Student: The target is a bacterial DUF5615 domain-containing protein.

Target sequence: MKIRFQADVDLNHIIVKATLRRESLIDFQSAQTANLDSLSDLEVLAVAARLGRVLVSHDRKTMPLNFSEFITQTRSSGVIIIPQNISIRAAVEDIVLIWEASEAEEWINRIHILPL

Starting nanobody, numbered sequentially along its chain: QLQLVETGGGLVKPGGSLRLSCVVSGFTLSDYNMAWVRQAPGKELEWVSTIFNKVDFTDYEDSVRGRFTISTDNAKNTLYLQMSSLKPEDTAVYYCARTDIDDIGNIEYFGPWGQGTQVTVSS

Structure prediction before any mutation:
Amino acid sequence: MKIRFQADVDLNHIIVKATLRRESLIDFQSAQTANLDSLSDLEVLAVAARLGRVLVSHDRKTMPLNFSEFITQTRSSGVIIIPQNISIRAAVEDIVLIWEASEAEEWINRIHILPL
Amino acid sequence: QLQLVETGGGLVKPGGSLRLSCVVSGFTLSDYNMAWVRQAPGKELEWVSTIFNKVDFTDYEDSVRGRFTISTDNAKNTLYLQMSSLKPEDTAVYYCARTDIDDIGNIEYFGPWGQGTQVTVSS
Repeated sequence: MKIRFQADVDLNHIIVKATLRRESLIDFQSAQTANLDSLSDLEVLAVAARLGRVLVSHDRKTMPLNFSEFITQTRSSGVIIIPQNISIRAAVEDIVLIWEASEAEEWINRIHILPL
Repeated sequence: QLQLVETGGGLVKPGGSLRLSCVVSGFTLSDYNMAWVRQAPGKELEWVSTIFNKVDFTDYEDSVRGRFTISTDNAKNTLYLQMSSLKPEDTAVYYCARTDIDDIGNIEYFGPWGQGTQVTVSS
């Protein structure tokens, strides 16, 4: 299946917009649409998992720890961490490559930090 | 009795390499998220790297990314930090610790603590 993405609240919205401009077939849901604004990391992970979406987040500090606990009890569709110090262009190139070159099954219970 | 023992430190010139070891007893290393932290003289503890054993993922503080590699040998119950391209600012006592999220969502490092291993990078 093709990957479907979920933006975390802290994700730079320009990354979402630039990704969709580069490849309009990508399903990349905004944090606003998913009502993530006041949710904890564990609650955000739960929403993304329920929707079958790979969570895309800037949170390198606590998200990996929360993810490692979350997957002991609940299946996750995966997490991608985008460091703040990589360019938007590099982030978008890697997201599009992931979407083109991999399938949703490969991301079950997986977490990865960009760049590729 | 839970115990962590750090070894492998020493004096090295800038650009050099060291491999730190953390031998763990009293618990299975692969059941936990494990971190290296360091303390330079007169400074607070600084996070260096974490291996997330449950999800097969590693992360690094930005100043060491590409120079340091965290790994484990589960048969020896040992955590490693391979350090290369060492710089004077890497001078510190290095400790290994278990890490997780506490009840209110903060990062926590769990004891016991070892004595640490001194790394000194000096010309």

Tutor: All structures and binding outcomes here are predictions from modelled interfaces, not measurements.

Student: The first variant changes the binder's lysine 54 to arginine, aspartate 103 to serine and glycine 105 to asparagine. What happens?

Tutor: Lys54, in CDR2, only grazes target Ser68, Ile71 and Thr72. In CDR3, Asp103 has no lasting partner and Gly105 brushes target Thr62. Together the swaps are predicted to be highly beneficial, so all three carry forward as the reference for comparison.

Arg54 forms a salt bridge with target Glu69, hydrogen bonds to Ser68 and rests against Thr72, while Ser103 meets target Leu42 and hydrogen bonds to Asn66. Elsewhere in the binder, Ile101 reaches target Asn66 and Asn106 engages target Thr62, as Ile107 lets go of target Lys61, Thr62 and Leu65. Arginine's broad, charged tip may bridge this stretch of helix better than lysine's, but no single swap can take the credit.

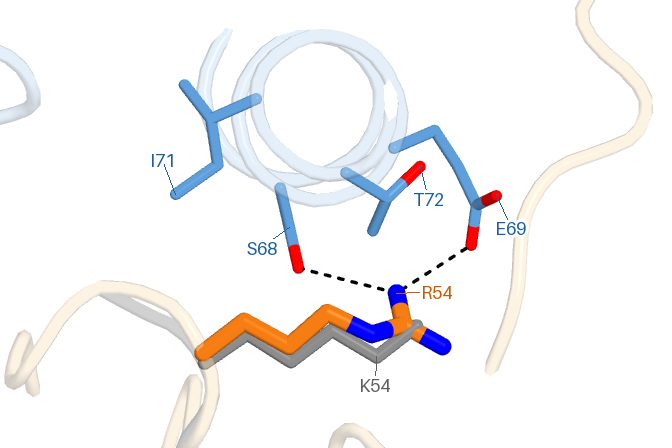
Lysine 54 to arginine beside target Ser68, Glu69, Ile71 and Thr72, with the old side chain gray, the new one orange and target residues blue. Only one of the repeated predictions is pictured each time, with dashes for its possible hydrogen bonds; the description keeps to bonds found in a majority of the models.

Student: What about asparagine 33 to tryptophan?

Tutor: The binder's Asn33, in CDR1, lies against target Leu65 and hydrogen bonds to Ser68. This swap is expected to hurt badly. No reliable pose emerges, perhaps because the indole is too bulky for a space that suits a small amide.

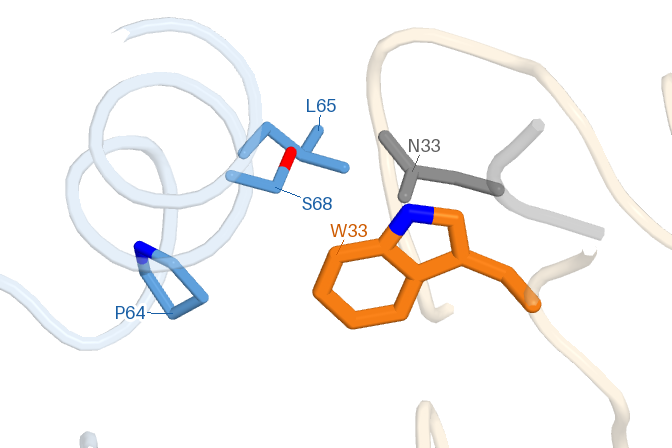
Asparagine 33 to tryptophan, with target Pro64, Leu65 and Ser68.

Student: How does glutamate 108 to phenylalanine fare?

Tutor: Glu108 in CDR3 leans on target Leu65. The variant is expected to be a weaker binder than the reference. Phenylalanine touches the same leucine, so the contacts don't explain the loss.

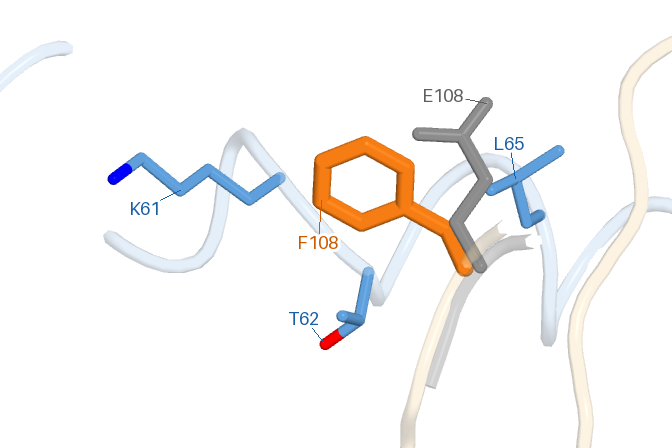
Glutamate 108 to phenylalanine, with target Lys61, Thr62 and Leu65.

Student: And asparagine 33 to phenylalanine?

Tutor: This again replaces the amide that meets target Leu65 and Ser68, and it is predicted to be severely damaging. The binder cannot be placed with confidence. A phenyl ring needs more room and cannot supply the hydrogen bond, and either could matter.

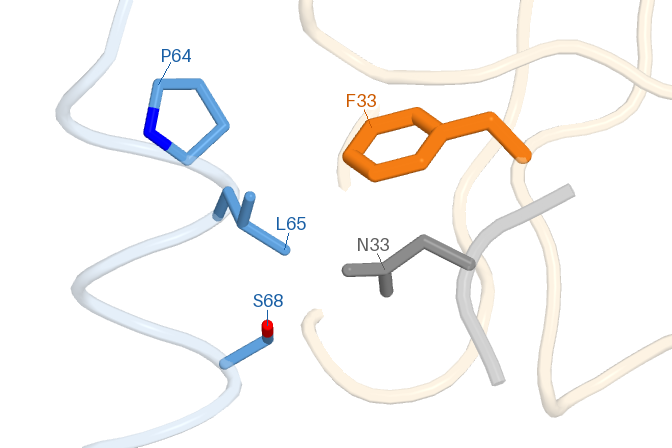
Asparagine 33 to phenylalanine, near target Pro64, Leu65 and Ser68.

Student: What does arginine 54 to leucine do?

Tutor: The reference's Arg54 engages target Ser68, Glu69 and Thr72. Leucine is predicted to destabilize the complex greatly. It only skims target Ser68, Ile71 and Thr72, and binder Asn33 loses its hydrogen bond to target Ser68. This isolated swap suggests that arginine's reach and polar contacts matter.

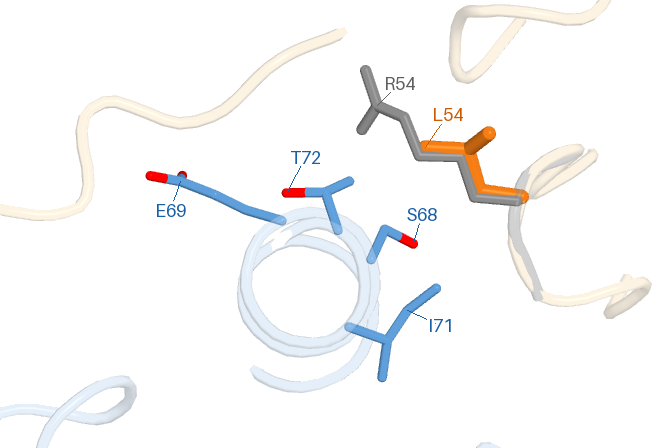
Arginine 54 to leucine, with target Ser68, Glu69, Ile71 and Thr72.

Student: Suppose the swap is aspartate 59 to tyrosine.

Tutor: The binder's Asp59, in CDR2, makes a salt bridge with target Arg60. The change is predicted to be strongly deleterious, leaving no dependable pose. Trading that charge pair for a large neutral ring is the likely cause.

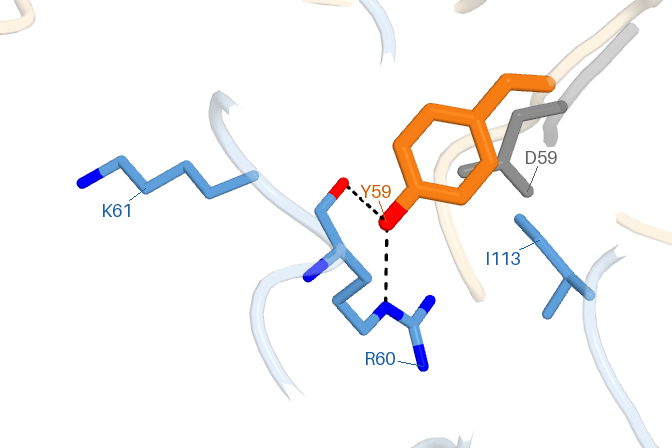
Aspartate 59 to tyrosine, with target Arg60, Lys61 and Ile113.

Student: What if arginine 54 to lysine, valine 55 to isoleucine and isoleucine 101 to proline come together?

Tutor: Binder Arg54 holds target Ser68, Glu69 and Thr72, and its neighbor Val55 nestles against target Phe67, Ile71 and Ile111. In CDR3, Ile101 covers target Thr62, Leu65 and Asn66. This variant is expected to be a much weaker binder, and its placement is uncertain. Lost arginine contacts, crowding at 55 or a loop distorted by proline could each contribute.

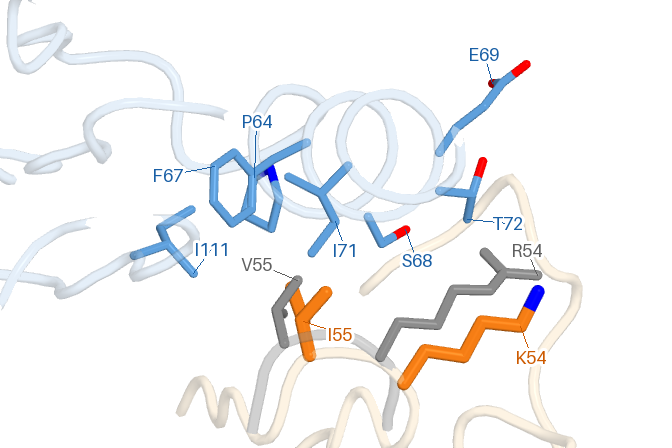
Valine 55 to isoleucine and arginine 54 to lysine, with target residues including Phe67, Glu69, Ile71 and Ile111.

Student: How about arginine 54 to tyrosine?

Tutor: Arginine pairs with target Glu69 while touching Ser68 and Thr72. Tyrosine is predicted to be very damaging, with no trustworthy pose. It can donate a hydrogen bond, but a rigid, uncharged ring probably cannot reproduce arginine's arrangement.

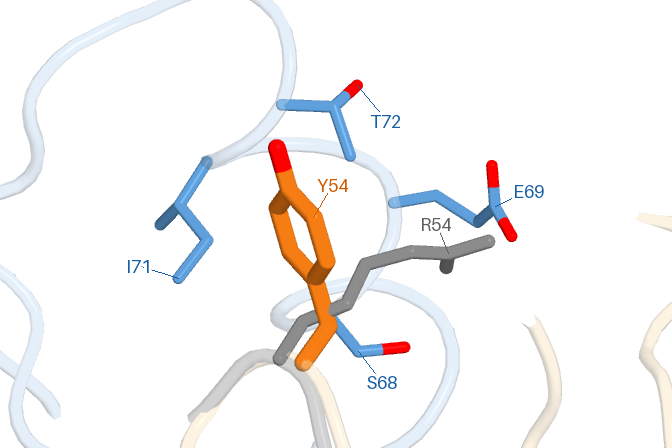
Arginine 54 to tyrosine, with target Ser68, Glu69, Ile71 and Thr72.

Student: And asparagine 106 to aspartate?

Tutor: Asn106 in CDR3 sits against target Thr62, hydrogen bonding to it and to Asn66. The swap is expected to hurt a great deal, and no convincing complex results. Aspartate has nearly the same shape, so the likely trouble is losing the amide's hydrogen bond donor or bringing a negative charge near target Asp41.

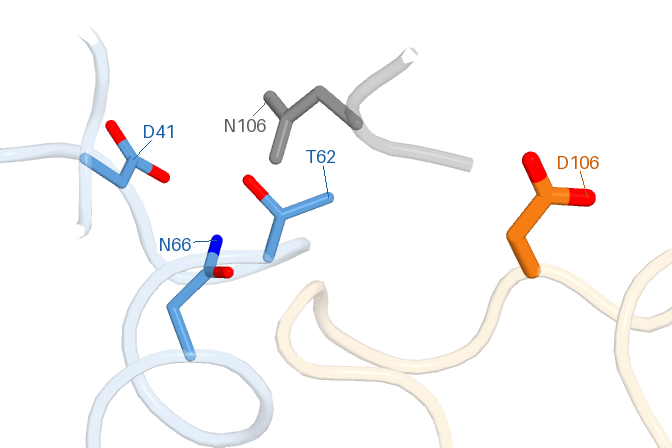
Asparagine 106 to aspartate, laid onto the reference pose, with target Asp41, Thr62 and Asn66.

Student: What comes of threonine 99 to leucine?

Tutor: Thr99 in CDR3 makes only glancing contact with target Leu65. Leucine is predicted to be highly deleterious. There is no firm pose to inspect, but the larger side chain might disturb the base of the loop, which would matter even with little direct contact.

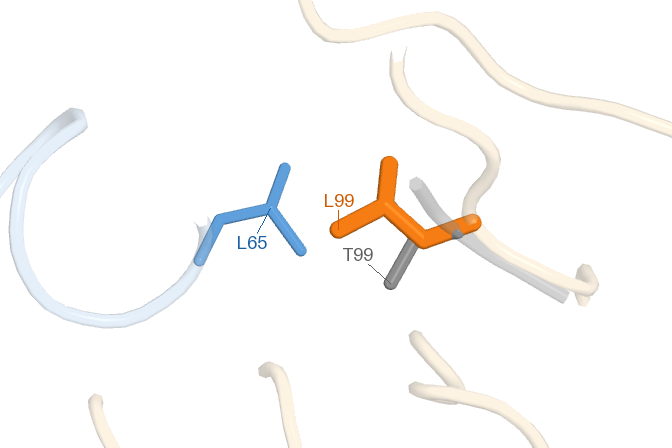
Threonine 99 to leucine, with target Leu65.

Student: What about phenylalanine 52 to tryptophan?

Tutor: Phe52 in CDR2 presses against target Pro64 and Leu65. Tryptophan is predicted to destabilize the complex severely. The binder finds no clear seat, which suggests there is little room for a larger ring.

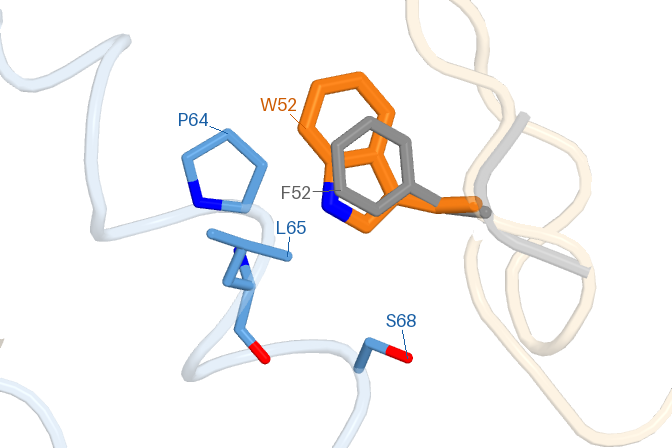
Phenylalanine 52 to tryptophan, with target Pro64, Leu65 and Ser68.

Student: Take arginine 54 to lysine, aspartate 100 to threonine and asparagine 106 to histidine together.

Tutor: Binder Arg54 pairs with target Glu69, binder Asp100 puts a like charge near that same glutamate, and binder Asn106 bonds to target Thr62 and Asn66. The combination is expected to hurt substantially, and its pose is unresolved. Any relief from repulsion may be outweighed by lost polar contacts, though the effect at 100 cannot be separated out.

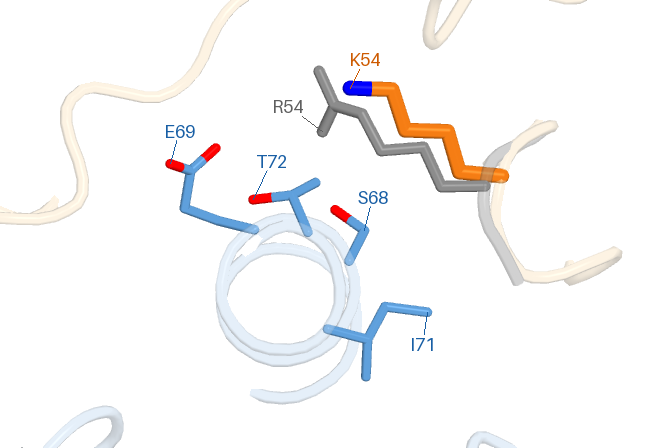
Arginine 54 to lysine, with target Ser68, Glu69, Ile71 and Thr72.

Student: And arginine 54 to isoleucine with phenylalanine 57 to valine and asparagine 106 to tyrosine?

Tutor: Binder Arg54 and Asn106 make the polar links just described, while Phe57 in CDR2 spans target Pro64, Ile111, His112 and Ile113. This is expected to be a far weaker binder. No credible pose remains, plausibly because polar links and a broad hydrophobic contact are disrupted at once. Each swap's share is unknown.

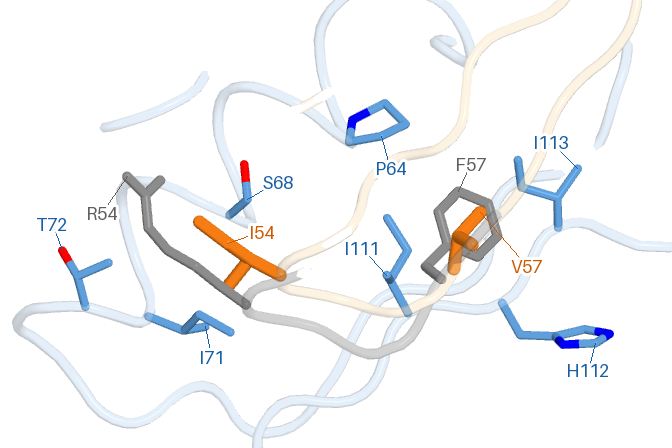
Phenylalanine 57 to valine and arginine 54 to isoleucine, with target residues including Pro64, Ser68, Ile111 and Ile113.

Student: How does asparagine 33 to histidine compare?

Tutor: The reference still has Asn33 against target Leu65, bonded to Ser68. Histidine is predicted to be strongly damaging. Yet it keeps both interactions, and binder Val55 gains contact with target Ser68, so the contacts don't account for the result. Size may matter, since every ring tried here fares poorly.

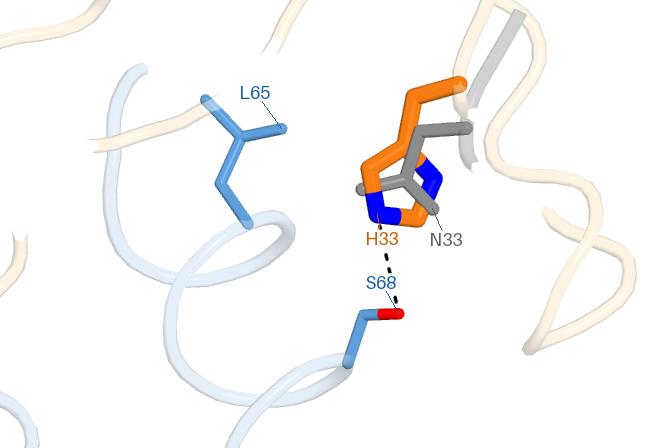
Asparagine 33 to histidine, with target Leu65 and Ser68.

Student: What happens with valine 55 to tryptophan?

Tutor: Binder Val55 fits against the hydrophobic patch of target Phe67, Ile71 and Ile111. The swap is predicted to be very deleterious. The nanobody adopts a different pose, with tryptophan on target Asn12, Ile14 and Ile88. The original site probably cannot accommodate so much bulk.

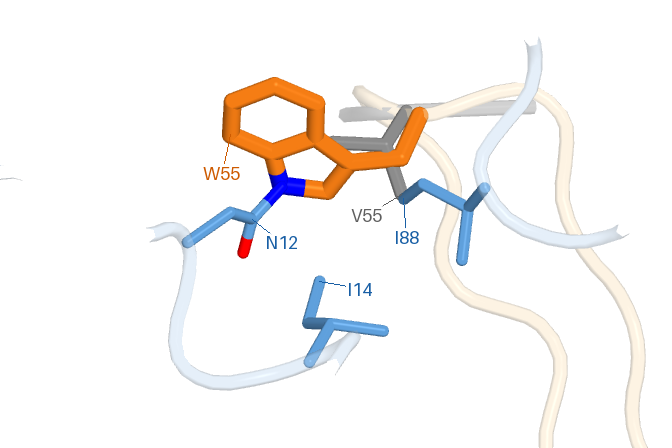
Valine 55 to tryptophan, with the reference binder laid onto the variant's pose beside target Asn12, Ile14 and Ile88.

Student: And isoleucine 101 to glutamine?

Tutor: Binder Ile101 lies across target Thr62, Leu65 and Asn66. Glutamine is expected to hurt greatly, and it gives no well-defined pose. A flexible polar side chain is probably poor cover for the target's leucine.

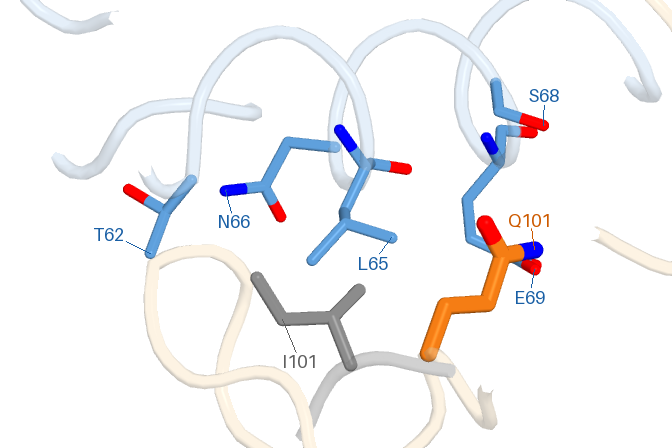
Isoleucine 101 to glutamine, laid onto the reference pose, with target residues including Thr62, Leu65 and Asn66.

Student: What about phenylalanine 52 to isoleucine, serine 103 to methionine and asparagine 106 to arginine?

Tutor: In the reference, Phe52 contacts target Pro64 and Leu65, Ser103 meets target Leu42 and Asn66, and Asn106 bonds to target Thr62 and Asn66. The set is predicted to be deleterious, so the reference stands.

Ile52 keeps the ring's partners. Met103 still touches target Leu42 but lacks the bond to Asn66, and Arg106 merely brushes target Asp41 and Thr62. Binder Arg54 gains target Ile71 and the Ser68 backbone but loses its salt bridge, and binder Asn33 loses its hydrogen bond. A thinner polar network may explain the decline.

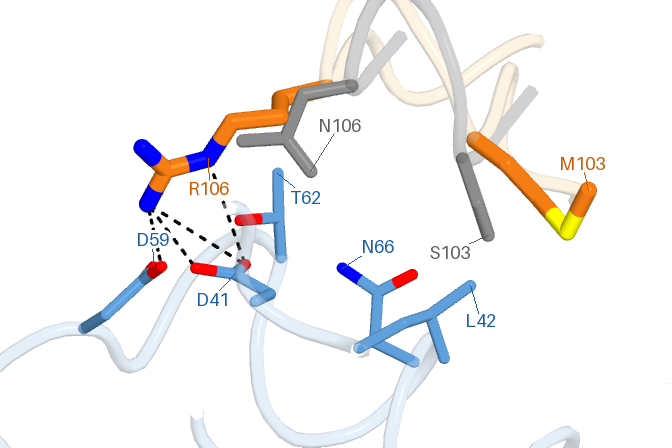
Asparagine 106 to arginine and serine 103 to methionine, with target residues including Asp41, Leu42, Thr62 and Asn66.

Student: And phenylalanine 52 to isoleucine by itself?

Tutor: The ring being replaced rests on target Pro64 and Leu65. This swap is predicted to be highly advantageous, and the variant becomes the reference. Ile52 retains both partners. Binder Arg54 adds target Ile71 and a hydrogen bond to the Ser68 backbone while keeping its salt bridge, and binder Val55 also reaches target Ser68. Binder Asn33 gives up its bond to that serine, and binder Ile101 leaves target Asn66.

A smaller hydrophobic side chain may let CDR2 settle more snugly against the helix. The comparison also implies that the previous variant's loss comes from Met103, Arg106 or both.

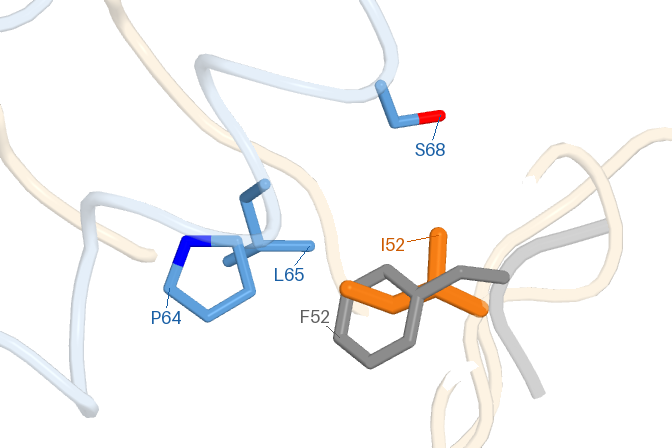
Phenylalanine 52 to isoleucine, with target Pro64, Leu65 and Ser68.

Student: Which design ranks best overall?

Tutor: This latest reference, which is expected to be a far stronger binder than the start. It carries phenylalanine 52 to isoleucine, lysine 54 to arginine, aspartate 103 to serine and glycine 105 to asparagine, and its interface is modelled with confidence.

Its sequence is: QLQLVETGGGLVKPGGSLRLSCVVSGFTLSDYNMAWVRQAPGKELEWVSTIINRVDFTDYEDSVRGRFTISTDNAKNTLYLQMSSLKPEDTAVYYCARTDIDSINNIEYFGPWGQGTQVTVSS

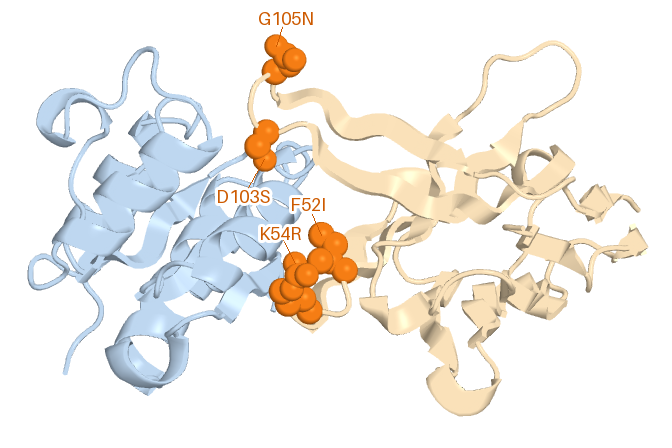
The whole final complex, with the target pale blue, the binder pale orange and side chains that differ from the start as orange spheres.

Student: So what does this target want from a binder?

Tutor: The predictions favor a closely fitted hydrophobic center. Binder Ile52 and Ile101 share target Leu65, the compact binder Val55 meets target Phe67, Ile71 and Ile111, and binder Phe57 covers target Pro64, Ile111 and Ile113.

Around that center they favor specific polar partners: arginine at binder position 54 for target Ser68 and Glu69, and aspartate at 59 for target Arg60, which the framework's Asp62 and Tyr60 backbone also engage. In CDR3, they favor small, neutral hydrogen bonders facing target Thr62 and Asn66, namely asparagine at 106 and, less certainly, serine at 103, which is never changed alone.

They argue against rings at binder position 33, tryptophan at 52 or 55, leucine at 99, glutamine at 101, a negative charge at 106, phenylalanine at 108, and giving up the salt bridges at 54 or 59. On this surface, the predictions favor side chains that fit over those that add bulk.